Biochemist: The starting design is a nanobody against UPF0235 protein DDZ73_04820, from Pseudomonadota.

Target sequence: MCDNKFHRWHGSDLELAIRVVTRAKRSEFGQIRNGRLIVRVCASPVAGKANTELLKFLAASFGCSQRDVNLRSGVRSREKRVQIKAPSQIPEILDGSLKRSQAKGNR

Starting nanobody: QWQLVESGGGLVQAGGSLRLSCTASGFPVSTAGMGWYRQTAGNEREWVAFIQIEGSTRYADSVKGRFTISRDNAKNTVYLQMNSLKPEDTAVYYCAAKFPGAHEFSWGQGTPVTVSS

The two are predicted to dock like this:
Amino acid sequence: MCDNKFHRWHGSDLELAIRVVTRAKRSEFGQIRNGRLIVRVCASPVAGKANTELLKFLAASFGCSQRDVNLRSGVRSREKRVQIKAPSQIPEILDGSLKRSQAKGNR
Amino acid sequence: QWQLVESGGGLVQAGGSLRLSCTASGFPVSTAGMGWYRQTAGNEREWVAFIQIEGSTRYADSVKGRFTISRDNAKNTVYLQMNSLKPEDTAVYYCAAKFPGAHEFSWGQGTPVTVSS
């Protein structure tokens, strides 16, 4: 079975593989491409500002504090892995993609 | 302020069922992520089940297919229906709330469950 998921649950915690696009008019989720969730951020491509906006956006979207959003890799890269500790909510646009906590059959 | 009160624990034979309740005061349960954790003496609390604000549910592998979390907004209560209980499910069960923007969980006092063989 081929697993091209952009996410993984570890207990109550969520891990995401994302690709960040800067200079967006507003921060928002985009499509899933190449096993990564596109996340547009309303920030310049200056790494510190982009990462700050990303953590703020993810925290708000998943209903947790920014302390609960940890960059696991890719601090200086647009391709990042992020851990979200115990999210209280799931963004509506991602609901179907994240509800599955168990693998379905093959394909 | 906020309070979470668990009930419904007790002694049950293996294979039996129990329904735990967690009644909240000070906030609507629909406005927080709600969950159940359990703890045995000398061990860390173990996650059991969680219901997100929008209603999706997740379960620890050890309880999938046997336990169901649900909520009743009119009664401001979250339930854990525990079926096909095993001695390994013996623990103190805690209700937990995760508010949007918060880092820490809010906890109840716990309700003990004992499953005899």

How does it sit?

Structural biologist: Every structure and binding effect we discuss is computed, not measured. Numbering runs sequentially along each chain, without an antibody scheme.

In CDR2, Q52, I53 and E54 lie along the target loop from S88 to I90, while R58 rests on target W9. Framework W47 covers target G11 and S12. In CDR3, K98 and H103 engage D68 on a target helix, and F105 meets target A86.

Biochemist: What does G33E+P100S+A102E do?

Structural biologist: Predicted binding is greatly reduced. The original residues only graze the target: G33 at S88, P100 at G63 and S88, and A102 at C64, S65 and D68. The variant has no reliable placement, so repulsion between the new E102 and target D68 is only a possibility.

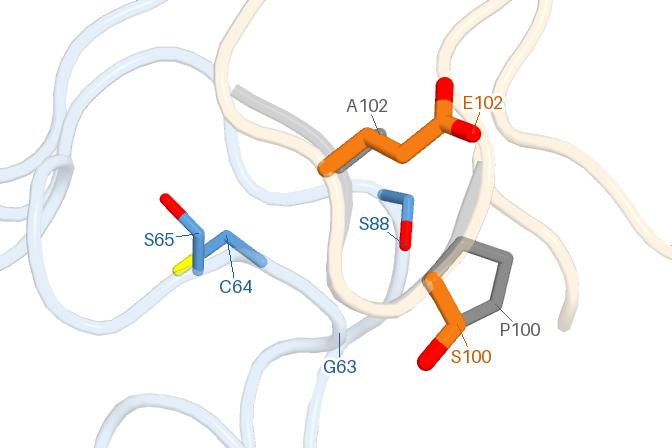
A102E+P100S laid onto the earlier pose near target G63, C64, S65 and S88, with old side chains gray, new ones orange and target residues blue. Each close-up shows one of several predicted models, with close polar atoms joined by dashes; the text goes by what most predictions agree on, which may be fewer bonds.

Biochemist: And I53Y+E54L?

Structural biologist: It is a much poorer predicted binder. I53 normally shares a backbone hydrogen bond with target S88 and nestles against S88 and Q89, while E54 bonds to the backbone of target I90. No convincing complex remains. Leucine lacks glutamate's hydrogen-bonding group, and tyrosine may crowd the loop.

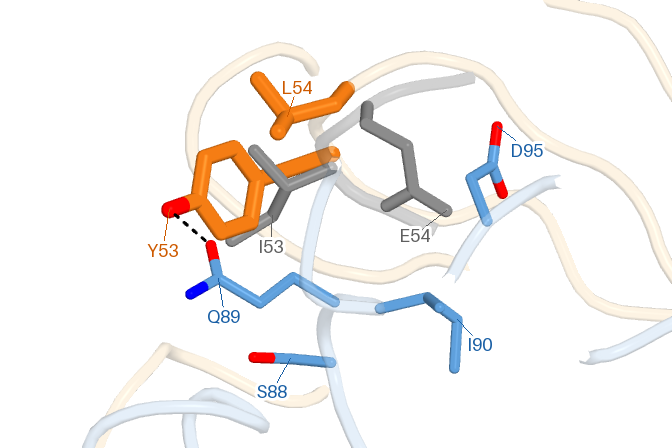
I53Y+E54L beside target S88, Q89, I90 and D95.

Biochemist: What about R58F+K98L+F105M?

Structural biologist: It is predicted to destabilize the complex severely. Beforehand, R58 touches target W9, F105 touches target A86, and K98 forms a salt bridge with target D68 and hydrogen bonds to the target backbone at K85 and A86. Leucine's side chain can make none of those polar links, a plausible cost, though the new arrangement is uncertain.

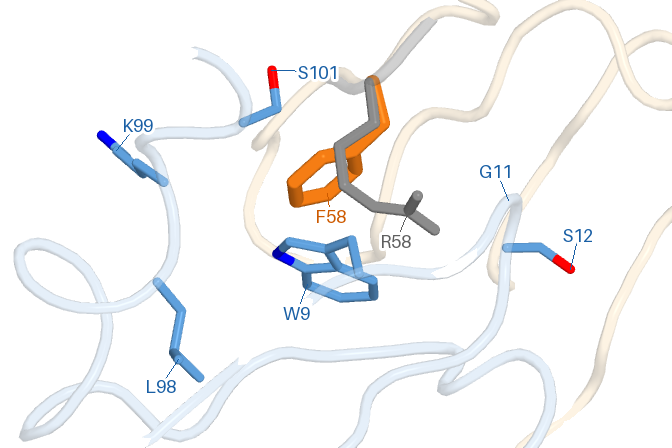
R58F laid onto the earlier pose near target W9, G11 and S12.

Biochemist: How does I53T+H103K fare?

Structural biologist: Predicted binding falls sharply. H103 lies against target R67 and hydrogen-bonds to target D68. Lysine might be repelled by that arginine, and threonine offers the target loop less nonpolar surface than isoleucine. Without a dependable pose, both remain inferences.

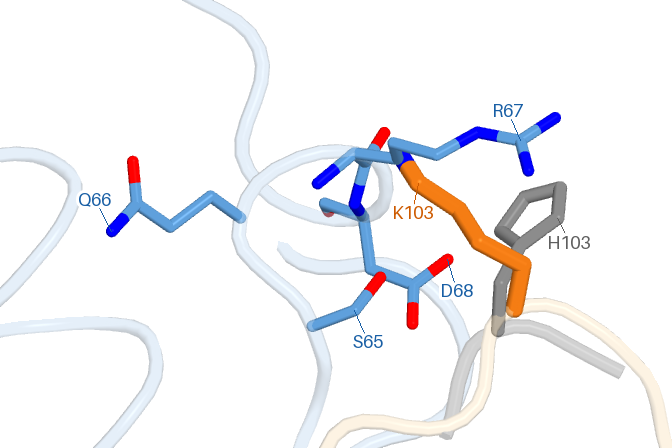
H103K laid onto the earlier pose near target R67 and D68.

Biochemist: And Q52L+A102N+H103E?

Structural biologist: Predicted binding is essentially unchanged, so the starting design remains the incumbent, our best so far. L52 keeps contact with target S88 and I90 and adds Q89, while N102 stays peripheral. E103 still touches target R67 but trades the hydrogen bond to target D68 for a close approach of like charges. K98 now rests on target A86 without bonding to it. Gains and losses may cancel.

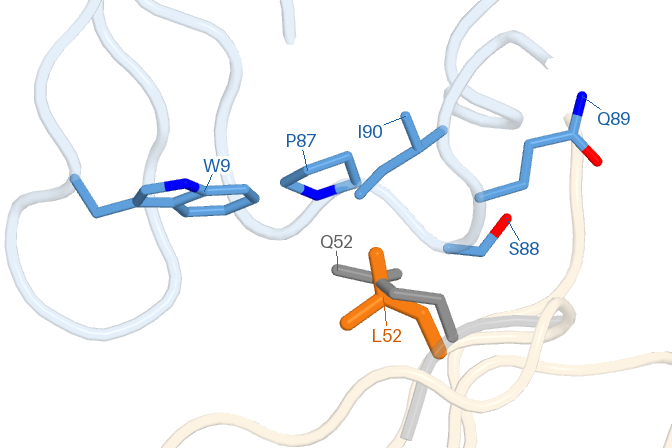
Q52L among target W9, P87, S88, Q89 and I90.

Biochemist: What happens with E54V+A102R?

Structural biologist: Predicted binding is improved, and this variant becomes the incumbent. Position 54 gives up its contacts with target I90, but its backbone bonds to target Q89, and it no longer holds a negative charge near target D95. S56 leaves target K99 to hydrogen-bond with that aspartate, F50 settles against target S88, and K98 loses its bond to target A86.

R102 makes as little contact as alanine does. Relief of repulsion at 54 therefore seems the likelier explanation, although the edits are not separated.

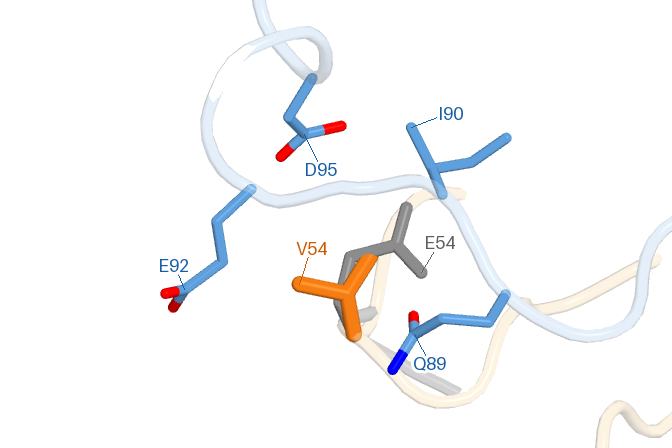
E54V near target Q89, I90, E92 and D95.

Biochemist: On that background, what does Q52N+I53P do?

Structural biologist: It is predicted to impair binding severely. In the incumbent, Q52 bonds to the backbone of target P87 and lies along S88 to I90. The variant cannot be placed reliably. Asparagine may be too short, and proline, which restricts the backbone and lacks an amide hydrogen, could disrupt the pairing of position 53 with target S88.

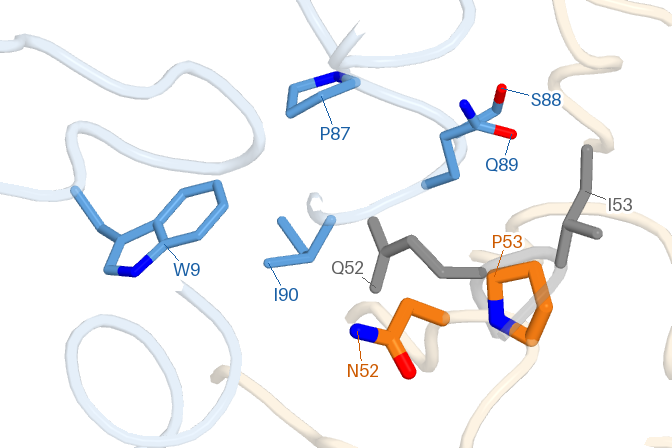
Q52N+I53P beside target W9 and P87 to I90.

Biochemist: And I53L+R58E?

Structural biologist: This is a far poorer predicted binder. It has no trustworthy pose to inspect. Leucine shifts the branch point of the side chain against target S88 and Q89, while glutamate reverses the charge beside target W9. Aromatic faces generally favor cations, so either edit could matter.

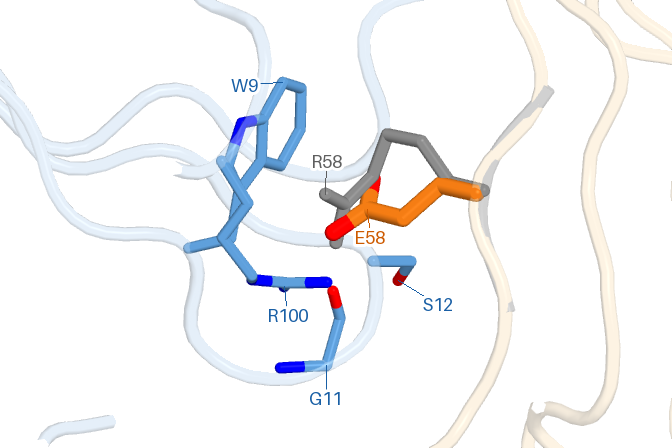
R58E laid onto the earlier pose near target W9, G11, S12 and R100.

Biochemist: What about S56T+F99P+H103R?

Structural biologist: Predicted binding is greatly reduced. The incumbent's S56 and H103 bond to target D95 and D68 respectively, while F99 only brushes target G63 and S88. The new contacts are uncertain, but proline might reshape CDR3, and arginine would bring positive charge toward target R67.

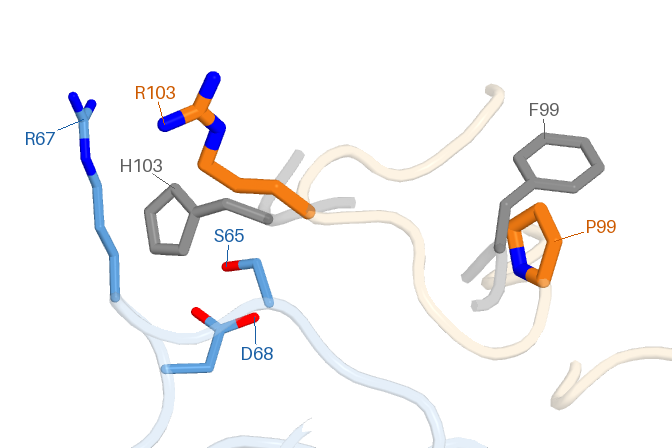
H103R+F99P with target S65, R67 and D68.

Biochemist: How does I53L+R58K+R102K compare?

Structural biologist: It is predicted to destabilize the complex greatly. Every charge is preserved, yet no credible docking emerges. Since R102 hardly reaches the target, I suspect side-chain shape at 53, or the loss of R58's flat guanidinium group near target W9.

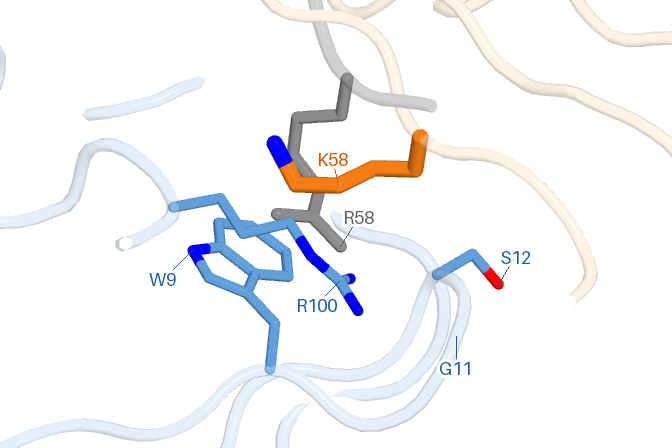
R58K near target W9, G11, S12 and R100.

Biochemist: And G33N+I53L+H103Y?

Structural biologist: Predicted binding drops far below the incumbent's. Both G33 and I53 adjoin target S88, where added or rearranged bulk may fit poorly, and tyrosine would put a larger ring by target R67 and D68. With the placement unresolved, contacts cannot identify the cause.

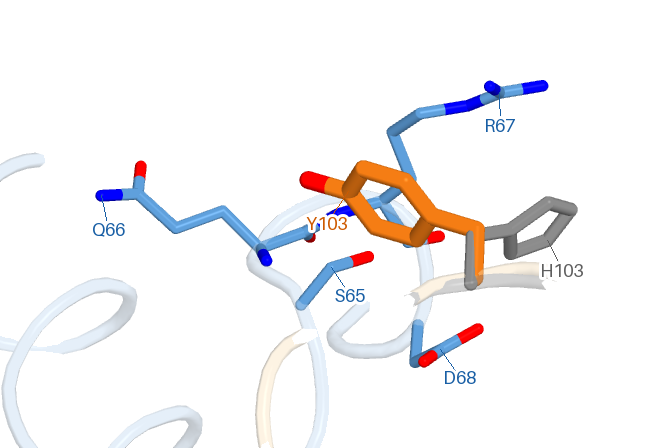
H103Y laid onto the earlier pose beside target S65 to D68.

Biochemist: What does Q52S+V54M+P100H give?

Structural biologist: A much poorer predicted binder. S52 loses the bond to target P87 and merely skims S88 and I90. M54 loses the backbone bond to target Q89. H100 touches target G63 as proline does, and binder G101 gains a backbone bond there. That gain apparently cannot offset the looser fit of CDR2.

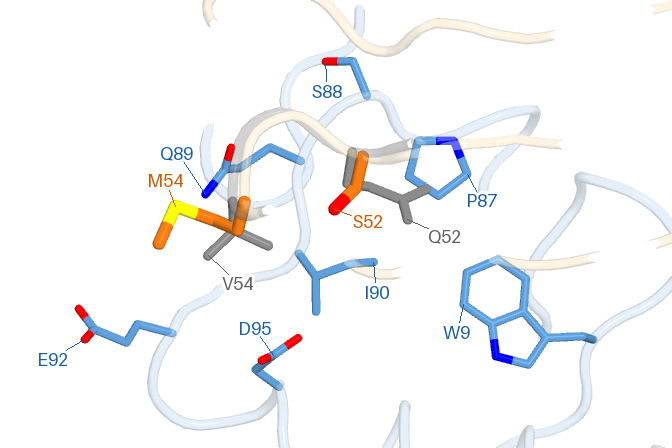
Q52S+V54M near target W9, P87 to I90, and D95.

Biochemist: And Q52G+P100G+R102P?

Structural biologist: It is predicted to impair binding heavily. The glycines remove the side chains that meet target P87 to I90 and target G63, and no well-defined complex results. Altered loop flexibility from glycine and proline could add to the cost.

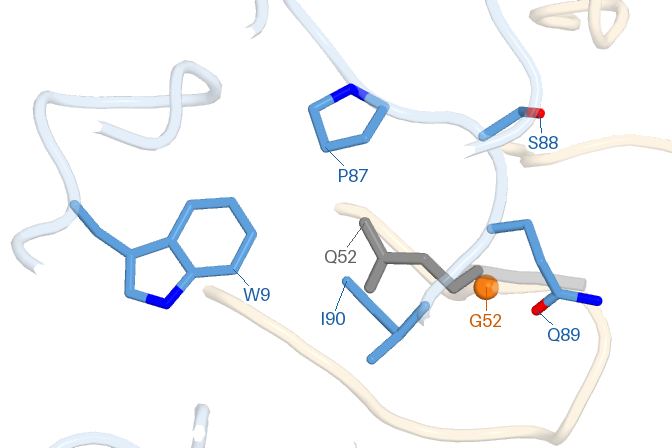
Q52G laid onto the earlier pose near target W9 and P87 to I90.

Biochemist: What about R58Y+P100H+F105W?

Structural biologist: Predicted binding is much reduced. The incumbent's residues rest on target W9, G63 and A86 respectively. The new rings may not fit those sites, but the pose is too uncertain to explain the result.

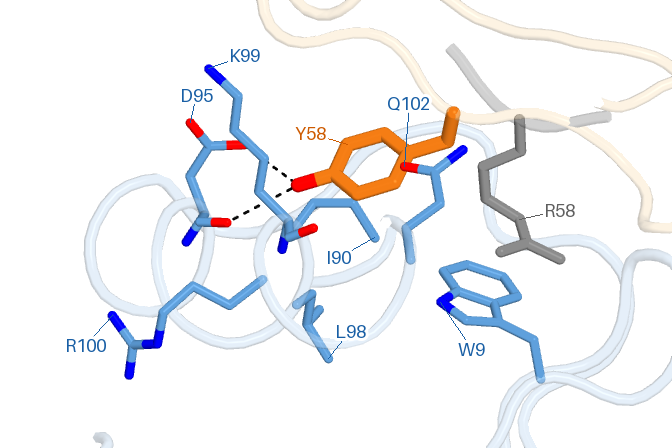
R58Y near target W9, I90, D95 and K99.

Biochemist: How does I53L+K98L+H103Y fare?

Structural biologist: It is predicted to destabilize the complex markedly. The edits replace both K98, which pairs with target D68, and H103, which hydrogen-bonds to it, while reshaping the side chain against target S88 and Q89. No reliable arrangement emerges. Losing the salt bridge is plausibly part of the reason.

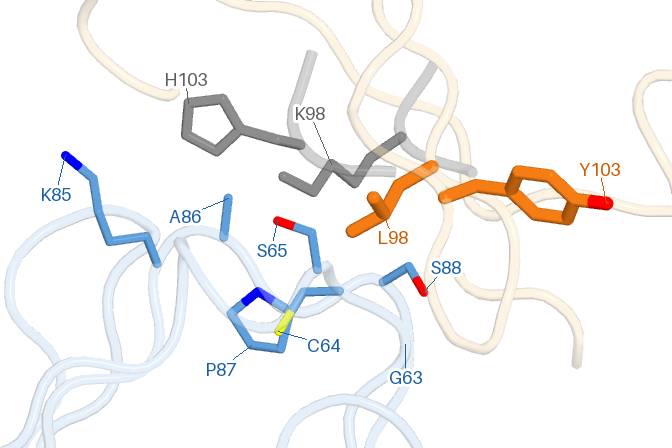
K98L+H103Y with target G63 to S65 and K85 to S88.

Biochemist: And Q52F+V54N+H103S?

Structural biologist: Predicted binding is greatly improved, making this the incumbent. F52 gives up glutamine's hydrogen bond but spreads across target W9 and P87 as well as S88, Q89 and I90. N54 exchanges the backbone bond to target Q89 for a bond to target D95. S103 keeps the bond to target D68 without leaning on R67. Elsewhere, Y37 bonds to target S12, and K98 regains its bonds to the target backbone at K85 and A86.

An aromatic ring plausibly suits the tryptophan and proline surface, and neutral donors suit the aspartates, but no edit can take sole credit.

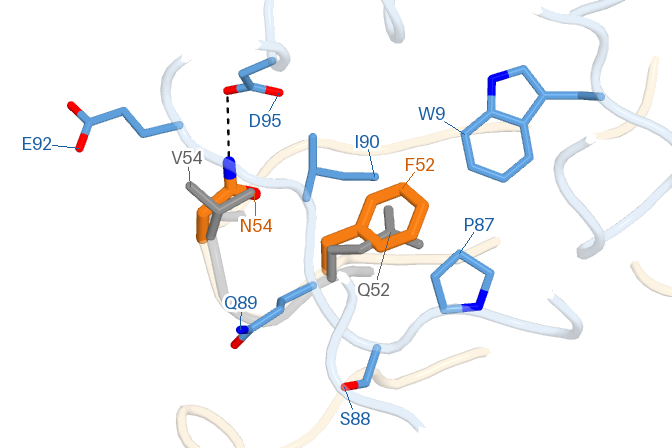
Q52F+V54N among target W9, P87 to I90, and D95.

Biochemist: Which design is best overall?

Structural biologist: That one, carrying Q52F+E54N+A102R+H103S relative to the start. It is a far better predicted binder than the starting design, with a confidently modelled interface.

Final sequence: QWQLVESGGGLVQAGGSLRLSCTASGFPVSTAGMGWYRQTAGNEREWVAFIFINGSTRYADSVKGRFTISRDNAKNTVYLQMNSLKPEDTAVYYCAAKFPGRSEFSWGQGTPVTVSS

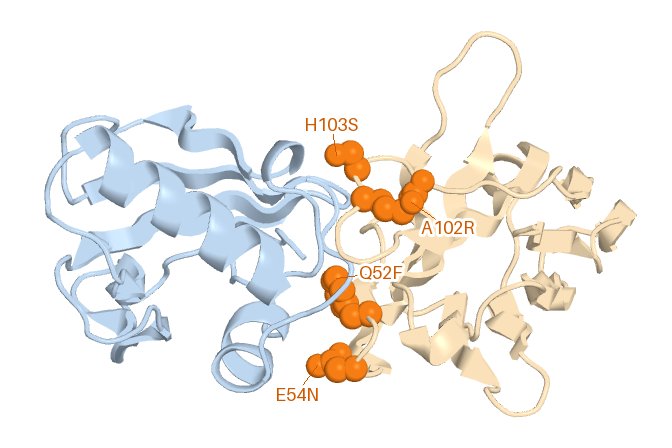
The whole final complex, with the target pale blue, the binder pale orange and side chains that differ from the start as orange spheres.

Biochemist: What does this target want from a binder?

Structural biologist: The predictions favor close coverage of target W9 and the P87 to I90 loop, using an aromatic at binder position 52, isoleucine at 53 with its backbone paired to target S88, and arginine at 58. F50 supports that patch, while Y37 and W47 meet target S12. They also favor neutral hydrogen-bond donors at 54 and 56 facing target D95, and lysine at 98 with a small polar residue at 103 facing target D68. P100 and F105 add packing.

They argue against shrinking 52, placing an acid at 54, putting lysine, arginine or tyrosine at 103, or replacing I53, R58 or K98. Because every variant combines edits, these cautions apply most firmly to the combinations themselves.